# Substitutions in a minibinder against a putative Fis-like DNA-binding protein

The target was a putative Fis-like DNA-binding protein from Gammaproteobacteria.

Target sequence: MTDPVSNDTWQGEAHATDERRGQPLRECVRAALQRYFAQLGDHRPSGLYSMVIGEVEAPLLETVMHYARGNQTCAAEILGINRSTLRKKLKEHGLG

Starting binder sequence: SLKEAIIEIPSLLIELVAEAIRELGEKNGNEEAAKELVDGYLKASEKSMKRFEKRLDKMEAEQ

A model of the two together, with the target as the first chain:
């Protein structure tokens, strides 16, 4: 474990980098969104948030619940969210 | 293509989540637990993305 006193600086400096692309993953996401909007043309995007975030969130919830052996209180603590929030999200993804 | 563009976004976000889990494990000295979570997360994400891609293929075919 490195210096815990400097944890606050991690948020500004510890950006994930995709070695294959040679830039921070945040910038890769921005670029991917730009390409999506460019290829969409004049069509109006809809449902982007649920479509994209759902694909990321569902496996996260599944994995943490498996690690917690089905214990919602434990899973909520790992995720850093309220148990009621977790229950709602599990239902939304068909995992509850 | 439009399909490839929309698939890339959650794939990159999945990588960001995995990296965040690794970093949290290093910060908290729980590297073994973090490795277990990352491995499980990436496996579940691969399954989720394959299903997502099939849904996009169906939507494309129905147009």
């Amino acid at each position: 474990m490195t210096d815990p006193v400097s944890n606050d600086t991690w948020q500004g400096e510890a950006h994930a980098t995709d070695e294959r692309r040679g830039q921070p993953l945040r910038e890769c996401v921005r670029a991917a969104l730009q390409r999506y909007f460019a290829q969409l043309g004049d069509h109006r995007p809809s449902g982007l948030y649920s479509m994209v975030i759902g694909e990321v969130e569902a496996p996260l919830l599944e994995t943490v619940m498996h690690y917690a052996r089905g214990n919602q209180t434990c899973a909520a603590e790992i995720l850093g969210i309220n148990r009621s929030t977790l229950r709602k999200k599990l239902k939304e993804h068909g995992l509850g | 293509s439009l399909k490839e563009a929309i698939i890339e976004i959650p794939s990159l976000l999945i990588e960001l989540v995995a990296e965040a889990i690794r970093e949290l494990g290093e910060k908290n000295g729980n590297e073994e637990a973090a490795k277990e979570l990352v491995d499980g997360y990436l496996k579940a994400s691969e399954k989720s993305m394959k299903r997502f891609e099939k849904r996009l293929d169906k939507m494309e075919a129905e147009q």

All structures and binding outcomes reported here were predicted by computation, and none was measured.

## 1. Mutant L12A

Relative to the starting baseline, L12A was predicted to be strongly detrimental to binding. Leu12, in binder helix 1, lay against target Arg21, Cys28 and Val29, whereas alanine reached only the last two. Elsewhere, binder Glu8 lost its contact with target Ala32, and hydrogen bonds from helix 2 rearranged. The short side chain probably left this patch underfilled.

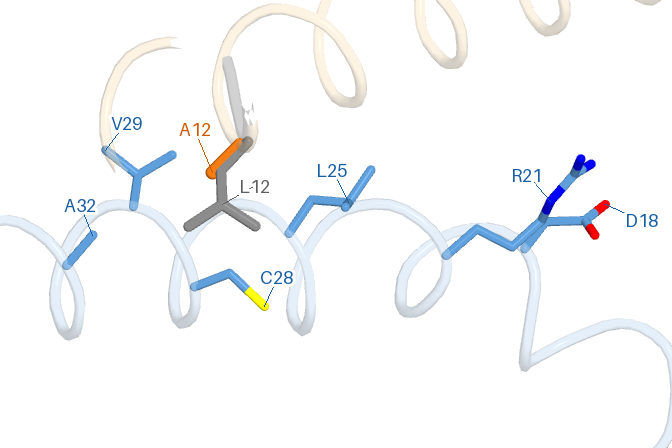
L12A, with the old side chain in gray, the new one in orange, and target residues including Arg21, Cys28 and Val29 in blue. Throughout, dashed lines are the polar contacts of just the one model drawn; the discussion ignores those that don't recur across predictions.

## 2. Mutant L16F

Compared with the baseline, L16F made the predicted interaction much weaker. Leu16, in binder helix 1, had rested on target Leu25. The mutant could not be placed reliably on the target, so its contacts were unknown; a rigid aromatic ring may have been too bulky here.

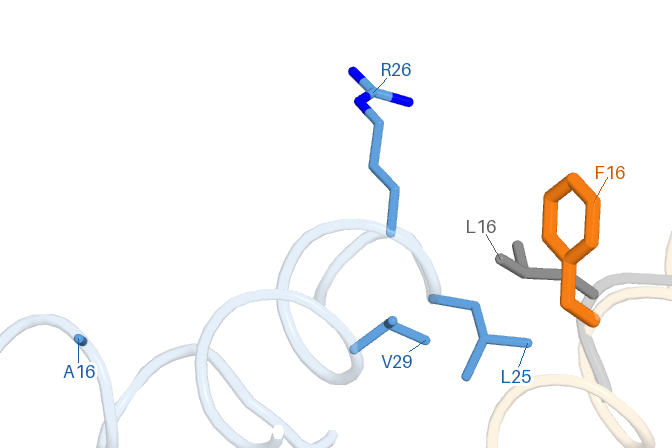
L16F with target Ala16, Leu25, Arg26 and Val29.

## 3. Mutant G40D

G40D likely disfavored complex formation. The backbone of Gly40, in binder helix 2, formed a hydrogen bond with target Thr63, while aspartate only grazed target Thr63 and His66. Binder Glu36 also lost contact with target Tyr67, and binder Tyr41 lost its hydrogen bond to the target Val56 backbone. Having no side chain, glycine probably let the helices approach more closely.

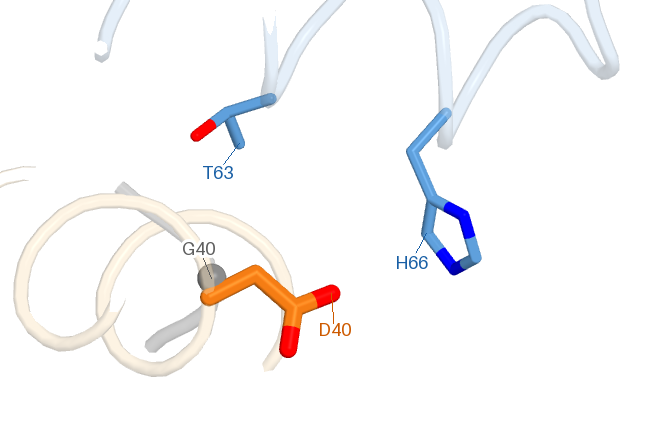
G40D with target Thr63 and His66.

## 4. Mutant L12V

Predicted binding was impaired under L12V. Like alanine, valine at this helix 1 position kept target Cys28 and Val29 but lost Arg21, and the backbone hydrogen bond from binder Leu2 to target Gln39 also disappeared. The penalty was smaller than for alanine, suggesting that side-chain reach mattered in this baseline.

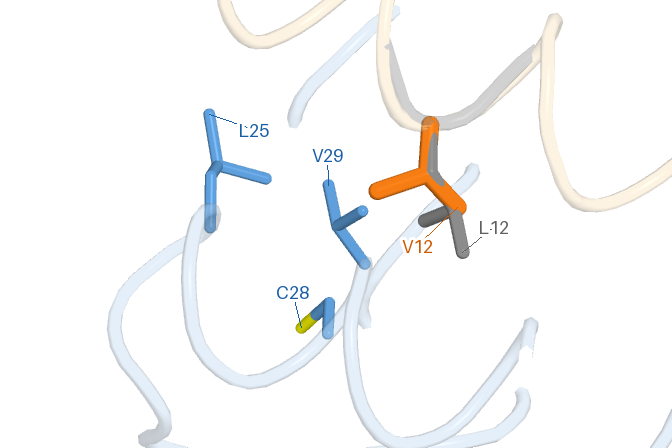
L12V with target Leu25, Cys28 and Val29, the old binder superimposed on the new pose.

## 5. Mutant L37I

The prediction for L37I was reduced binding. Both leucine and isoleucine at this helix 2 position lay against target Tyr67, so the contacts did not explain the result. Isoleucine branches closer to the backbone, which may have suited the helix less well.

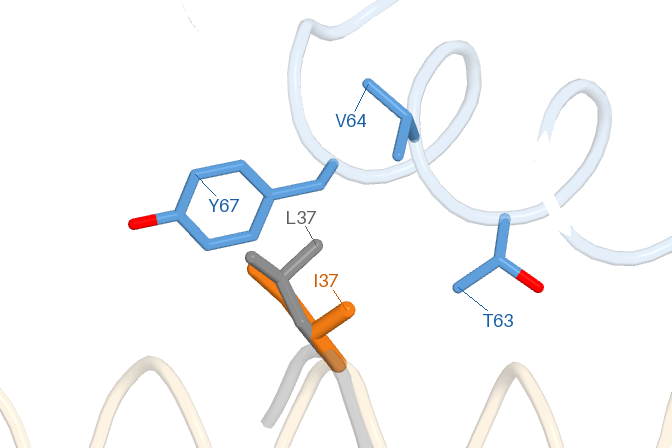
L37I with target Thr63, Val64 and Tyr67.

## 6. Mutant L2Y/N28H

As far as predicted binding went, L2Y with N28H was detrimental. Leu2, at the start of binder helix 1, nestled among target Tyr36, Gln39 and Leu40. Tyrosine kept the backbone hydrogen bond to Gln39 but packed against only the other two. Binder position 28, in the same helix, had no lasting target contact before or after. Neither substitution was tested alone, so the loss could not be assigned.

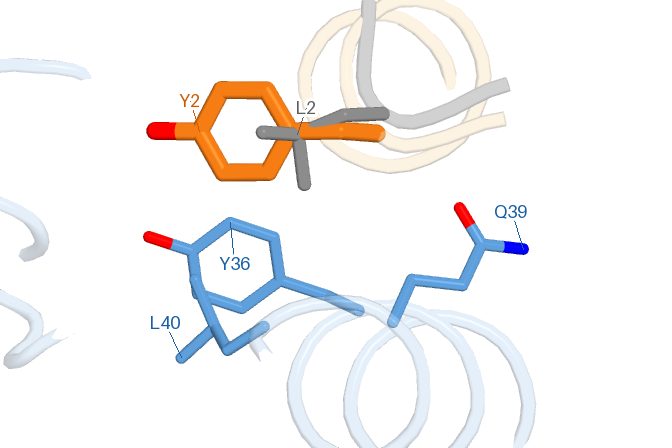
L2Y with target Tyr36, Gln39 and Leu40.

## 7. Mutant E15L

E15L was predicted, relative to the baseline, to be beneficial for binding. Glu15, in binder helix 1, touched target Leu25 and formed a salt bridge with target Arg21, but also sat near the negative charge of target Asp18. Leucine made no persistent contact in this model. Relief of charge repulsion may have outweighed the lost salt bridge in this setting. The mutant became the baseline.

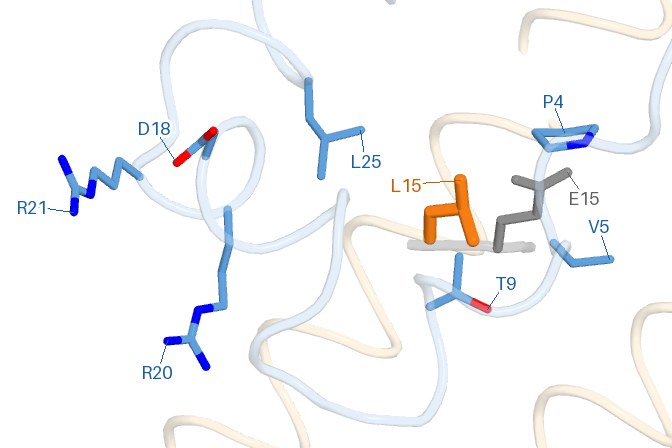
E15L with target residues including Val5, Asp18, Arg21 and Leu25.

## 8. Mutant E4D

Against the new baseline, E4D made the modelled interaction neither stronger nor weaker. Neither acidic residue at this helix 1 position engaged the target consistently, so shortening the side chain while keeping its charge probably disturbed little. The substitution was not retained.

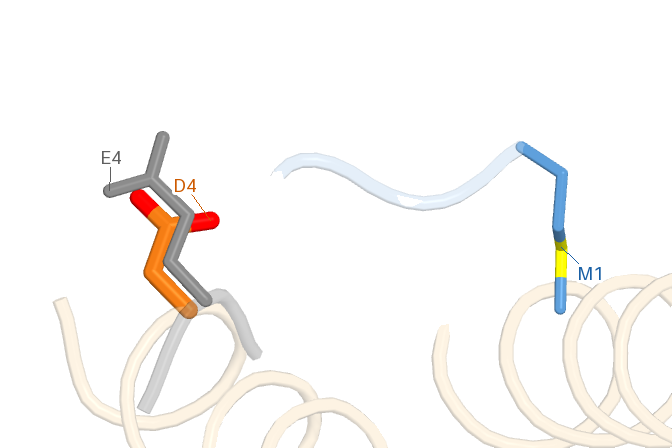
E4D with target Met1.

## 9. Mutant F52N

F52N was predicted to strongly disfavor complex formation. Phe52, in binder helix 2, covered target Met51 and Glu55. Asparagine held no stable contact, and the binder adopted a different pose. The large nonpolar ring appeared to anchor this end of the helix in a way that a small polar amide could not.

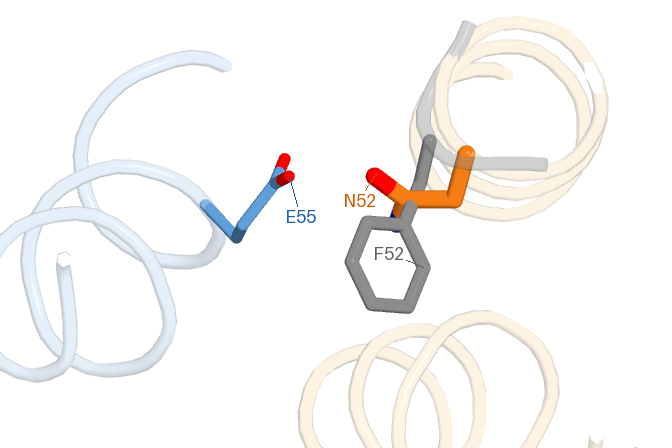
F52N with target Glu55, the old binder superimposed on the new pose.

## 10. Mutant L16M

Predicted binding was preserved under L16M. Methionine kept the helix 1 contact with target Leu25 and added one with target Arg26, without a clear benefit. Its flexible chain could presumably adapt to a space that had not accepted phenylalanine. The baseline kept Leu16.

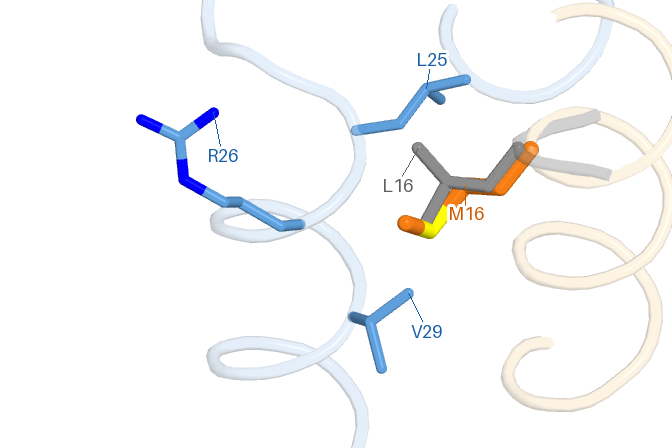
L16M with target Leu25, Arg26 and Val29.

## 11. Mutant L2V/F52N

For L2V with F52N, the prediction was greatly reduced binding. In helix 1, Val2 gave up leucine's packing on target Tyr36, Gln39 and Leu40 for target His43, while hydrogen bonding to the Gln39 backbone. In helix 2, Asn52 lost target Met51 and scarcely reached Glu55. The pose shifted, and binder Ile6 came away from target Tyr36 and Met51. F52N alone had caused a large loss, leaving the role of L2V unresolved.

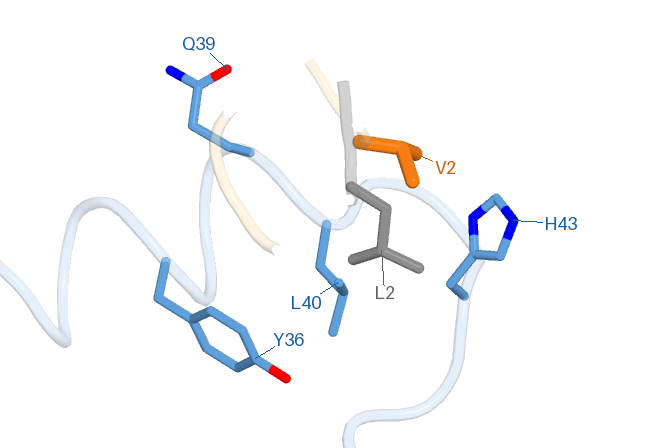
L2V with target Tyr36, Gln39, Leu40 and His43.

## 12. Mutant A44H/F52L

In terms of computed binding, A44H with F52L was detrimental. Both lay in binder helix 2. His44 extended alanine's contact with target Pro59 to Glu62 and Thr63, while Leu52 kept target Glu55 but lost Met51. That loss was shared with the F52N mutants and offered a plausible cause, although a cost from histidine could not be excluded.

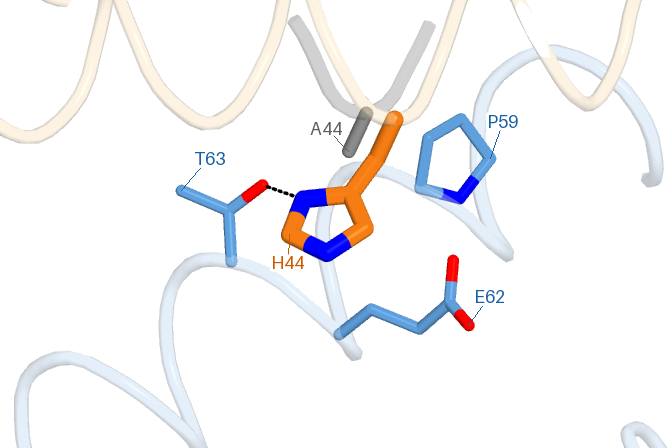
A44H with target Pro59, Glu62 and Thr63.

## 13. Mutant A44V

A44V was predicted to be neutral for binding relative to the baseline. Valine in helix 2 retained target Pro59 and added Glu62. However, binder Gly40 and Tyr41 lost backbone hydrogen bonds to target Thr63, and binder Pro10 lost contact with target Val52. The gain and losses may have cancelled, and Ala44 was kept.

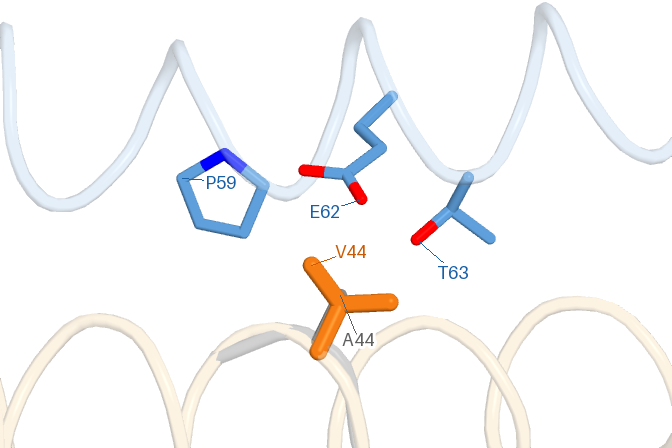
A44V with target Pro59, Glu62 and Thr63.

## 14. Mutant E23R

Relative to the baseline, E23R left the predicted interaction about as strong. Neither glutamate nor arginine at this helix 1 position maintained contact with the target, which probably explained why a charge reversal was tolerated. It was not carried forward.

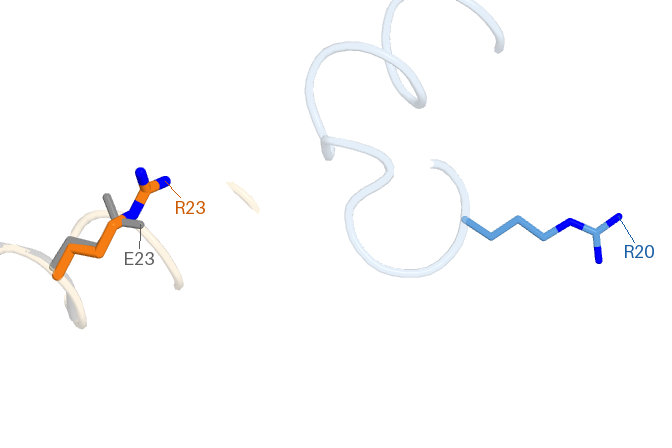
E23R with target Arg20.

## 15. Mutant E8L/I9T

E8L with I9T likely disfavored complex formation by a wide margin. In binder helix 1, Leu8 still met target Ala32 but could not replace glutamate's salt bridge to target Arg35. Ile9 had sat among target Ala32, Leu33, Tyr36 and Val52; the smaller, polar threonine kept only Leu33 and Val52. The pose also shifted. The lost charge pair, the reduced hydrophobic packing or both could have been responsible.

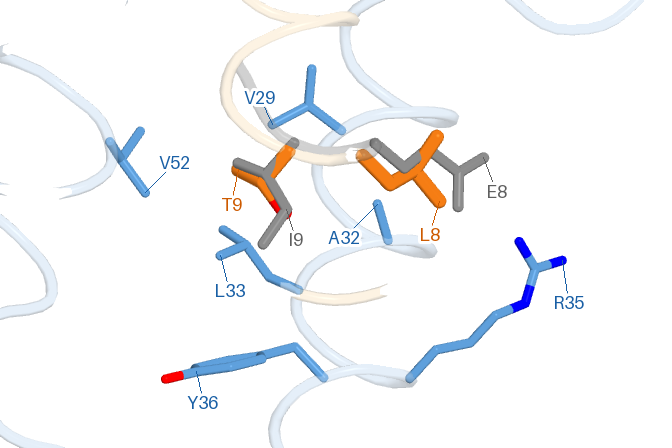
I9T and E8L with target residues including Ala32, Leu33, Arg35, Tyr36 and Val52.

## 16. Mutant S1L/A33F

Modelled binding was impaired under S1L with A33F. At the binder's N-terminus, serine and leucine alike only brushed target Gln39. In helix 2, Ala33 had contacted target Tyr67, whereas phenylalanine met target Ile78 instead. Binder Tyr41 lost both its packing and its backbone hydrogen bond with target Thr63. The ring may have unsettled helix 2, but its effect was not isolated.

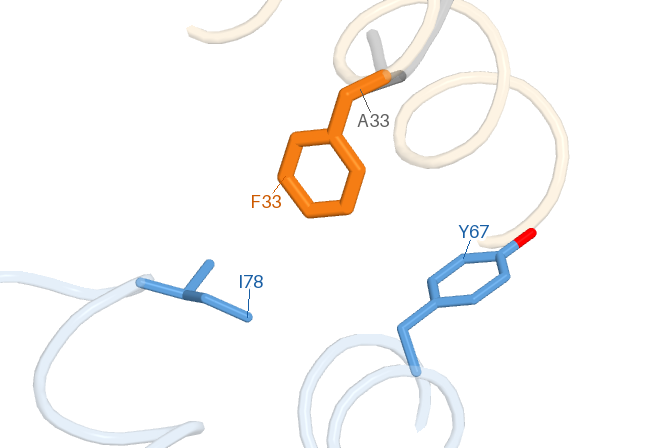
A33F with target Tyr67 and Ile78.

## 17. Mutant A5S/P10V

The prediction for A5S with P10V was enhanced binding. In binder helix 1, Ser5 kept alanine's contact with target Tyr36 and added a hydrogen bond to target Gln39. Val10 kept proline's contact with target Val52 and also reached Glu55. Elsewhere, binder Val17 gained contact with target Leu60, while binder Ile14 and Ser48 lost target Val56 and Pro59, respectively.

Serine supplied a hydroxyl with little added bulk, and replacing proline restored a backbone NH that could stabilize the helix. Either might have helped, and both were carried into the baseline.

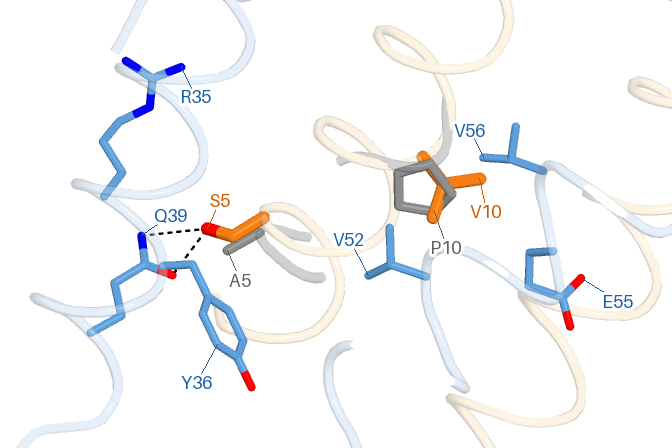
P10V and A5S with target residues including Tyr36, Gln39, Val52 and Glu55.

## 18. Mutant L15E

As far as predicted binding went, the reversion L15E was neutral. In this baseline, Leu15 of helix 1 lay against target Val5 and Leu25, while glutamate only skimmed Leu25. Its earlier close approach to target Asp18 did not recur, suggesting that leucine's advantage depended on the surrounding design. Leu15 stayed in the baseline.

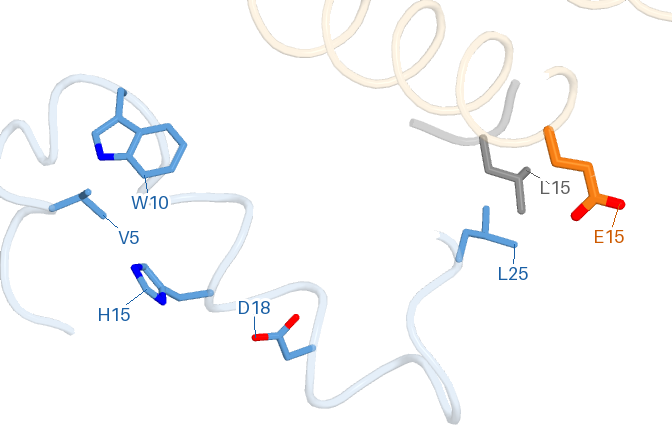
L15E with target residues including Val5, Asp18 and Leu25.

## 19. Mutant L12A/L16M

L12A with L16M was predicted to be neutral for binding relative to the baseline. In helix 1, Ala12 replaced leucine's packing on target Cys28 and Val29 with glancing contacts, and Met16 matched leucine's contacts with target Leu25 and Arg26. Binder Ile6 gained target Val52, while binder Glu8 lost target Ala32.

The contrast with L12A alone may have arisen because Leu12 no longer reached target Arg21 in this baseline and had less to lose. Compensation by methionine was also possible. Neither substitution was retained.

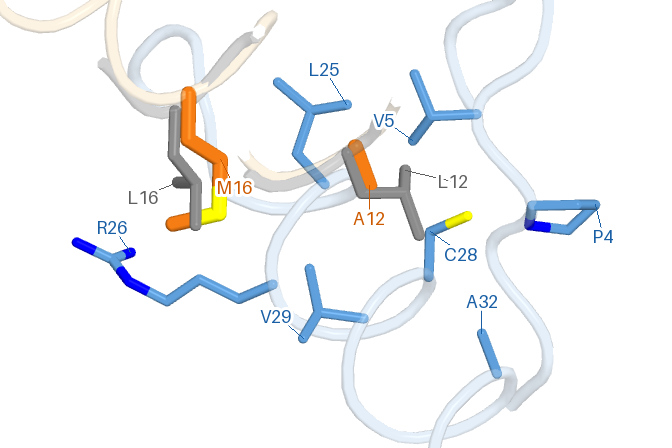
L12A and L16M with target residues including Leu25, Arg26, Cys28 and Val29.

## Final design and target preferences

The best design was mutant 17, which carried A5S, P10V and E15L. Its predicted binding was far better than that of the starting design, and its interface was modelled with confidence.

Final binder sequence: SLKESIIEIVSLLILLVAEAIRELGEKNGNEEAAKELVDGYLKASEKSMKRFEKRLDKMEAEQ

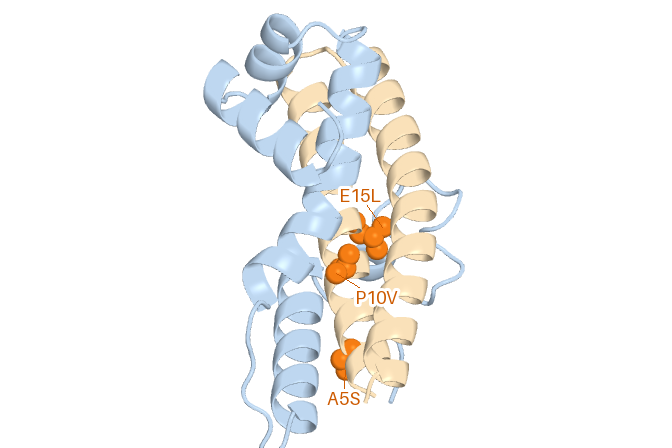
The whole final complex, with the target in pale blue, the binder in pale orange and the side chains that differ from the start as orange spheres.

Along binder helix 1, the predictions favored an aliphatic face. Leu2, Ile6 and Ile9 surrounded target Tyr36, while Leu12, Leu13, Leu16 and Val17 continued the surface across target Leu25, Cys28, Val29, Val56 and Leu60. Polar partners bordered this face, with Glu8 paired to target Arg35 and Ser5 hydrogen bonded to target Gln39. Ser5 and Val10 together were preferred to alanine and proline. Position 16 accepted leucine or flexible methionine, and leucine was the safest choice at positions 12 and 15, although its advantage at each depended on the rest of the sequence.

Along binder helix 2, the predictions favored small residues where the helices met closely: glycine at position 40 beside target Thr63, and alanine or valine at position 44 over target Pro59. Larger side chains flanked them, with Leu37 on target Tyr67, Tyr41 across target Pro59, Leu60 and Thr63, and the aromatic Phe52 on target Met51. Binder Ser48 and Arg55 supplied a hydrogen bond and a salt bridge to target Glu55.

The predictions argued against phenylalanine at binder position 16, isoleucine at 37, aspartate at 40, replacing Phe52 with a smaller residue, and giving up Glu8 and Ile9 together. The pairs L2Y/N28H and S1L/A33F were also disfavored, and substitutions at the noncontacting positions 4 and 23 offered no gain. Overall, the predictions favored keeping the close hydrophobic fit and refining its edges, since extra contacts from larger side chains were not in themselves enough.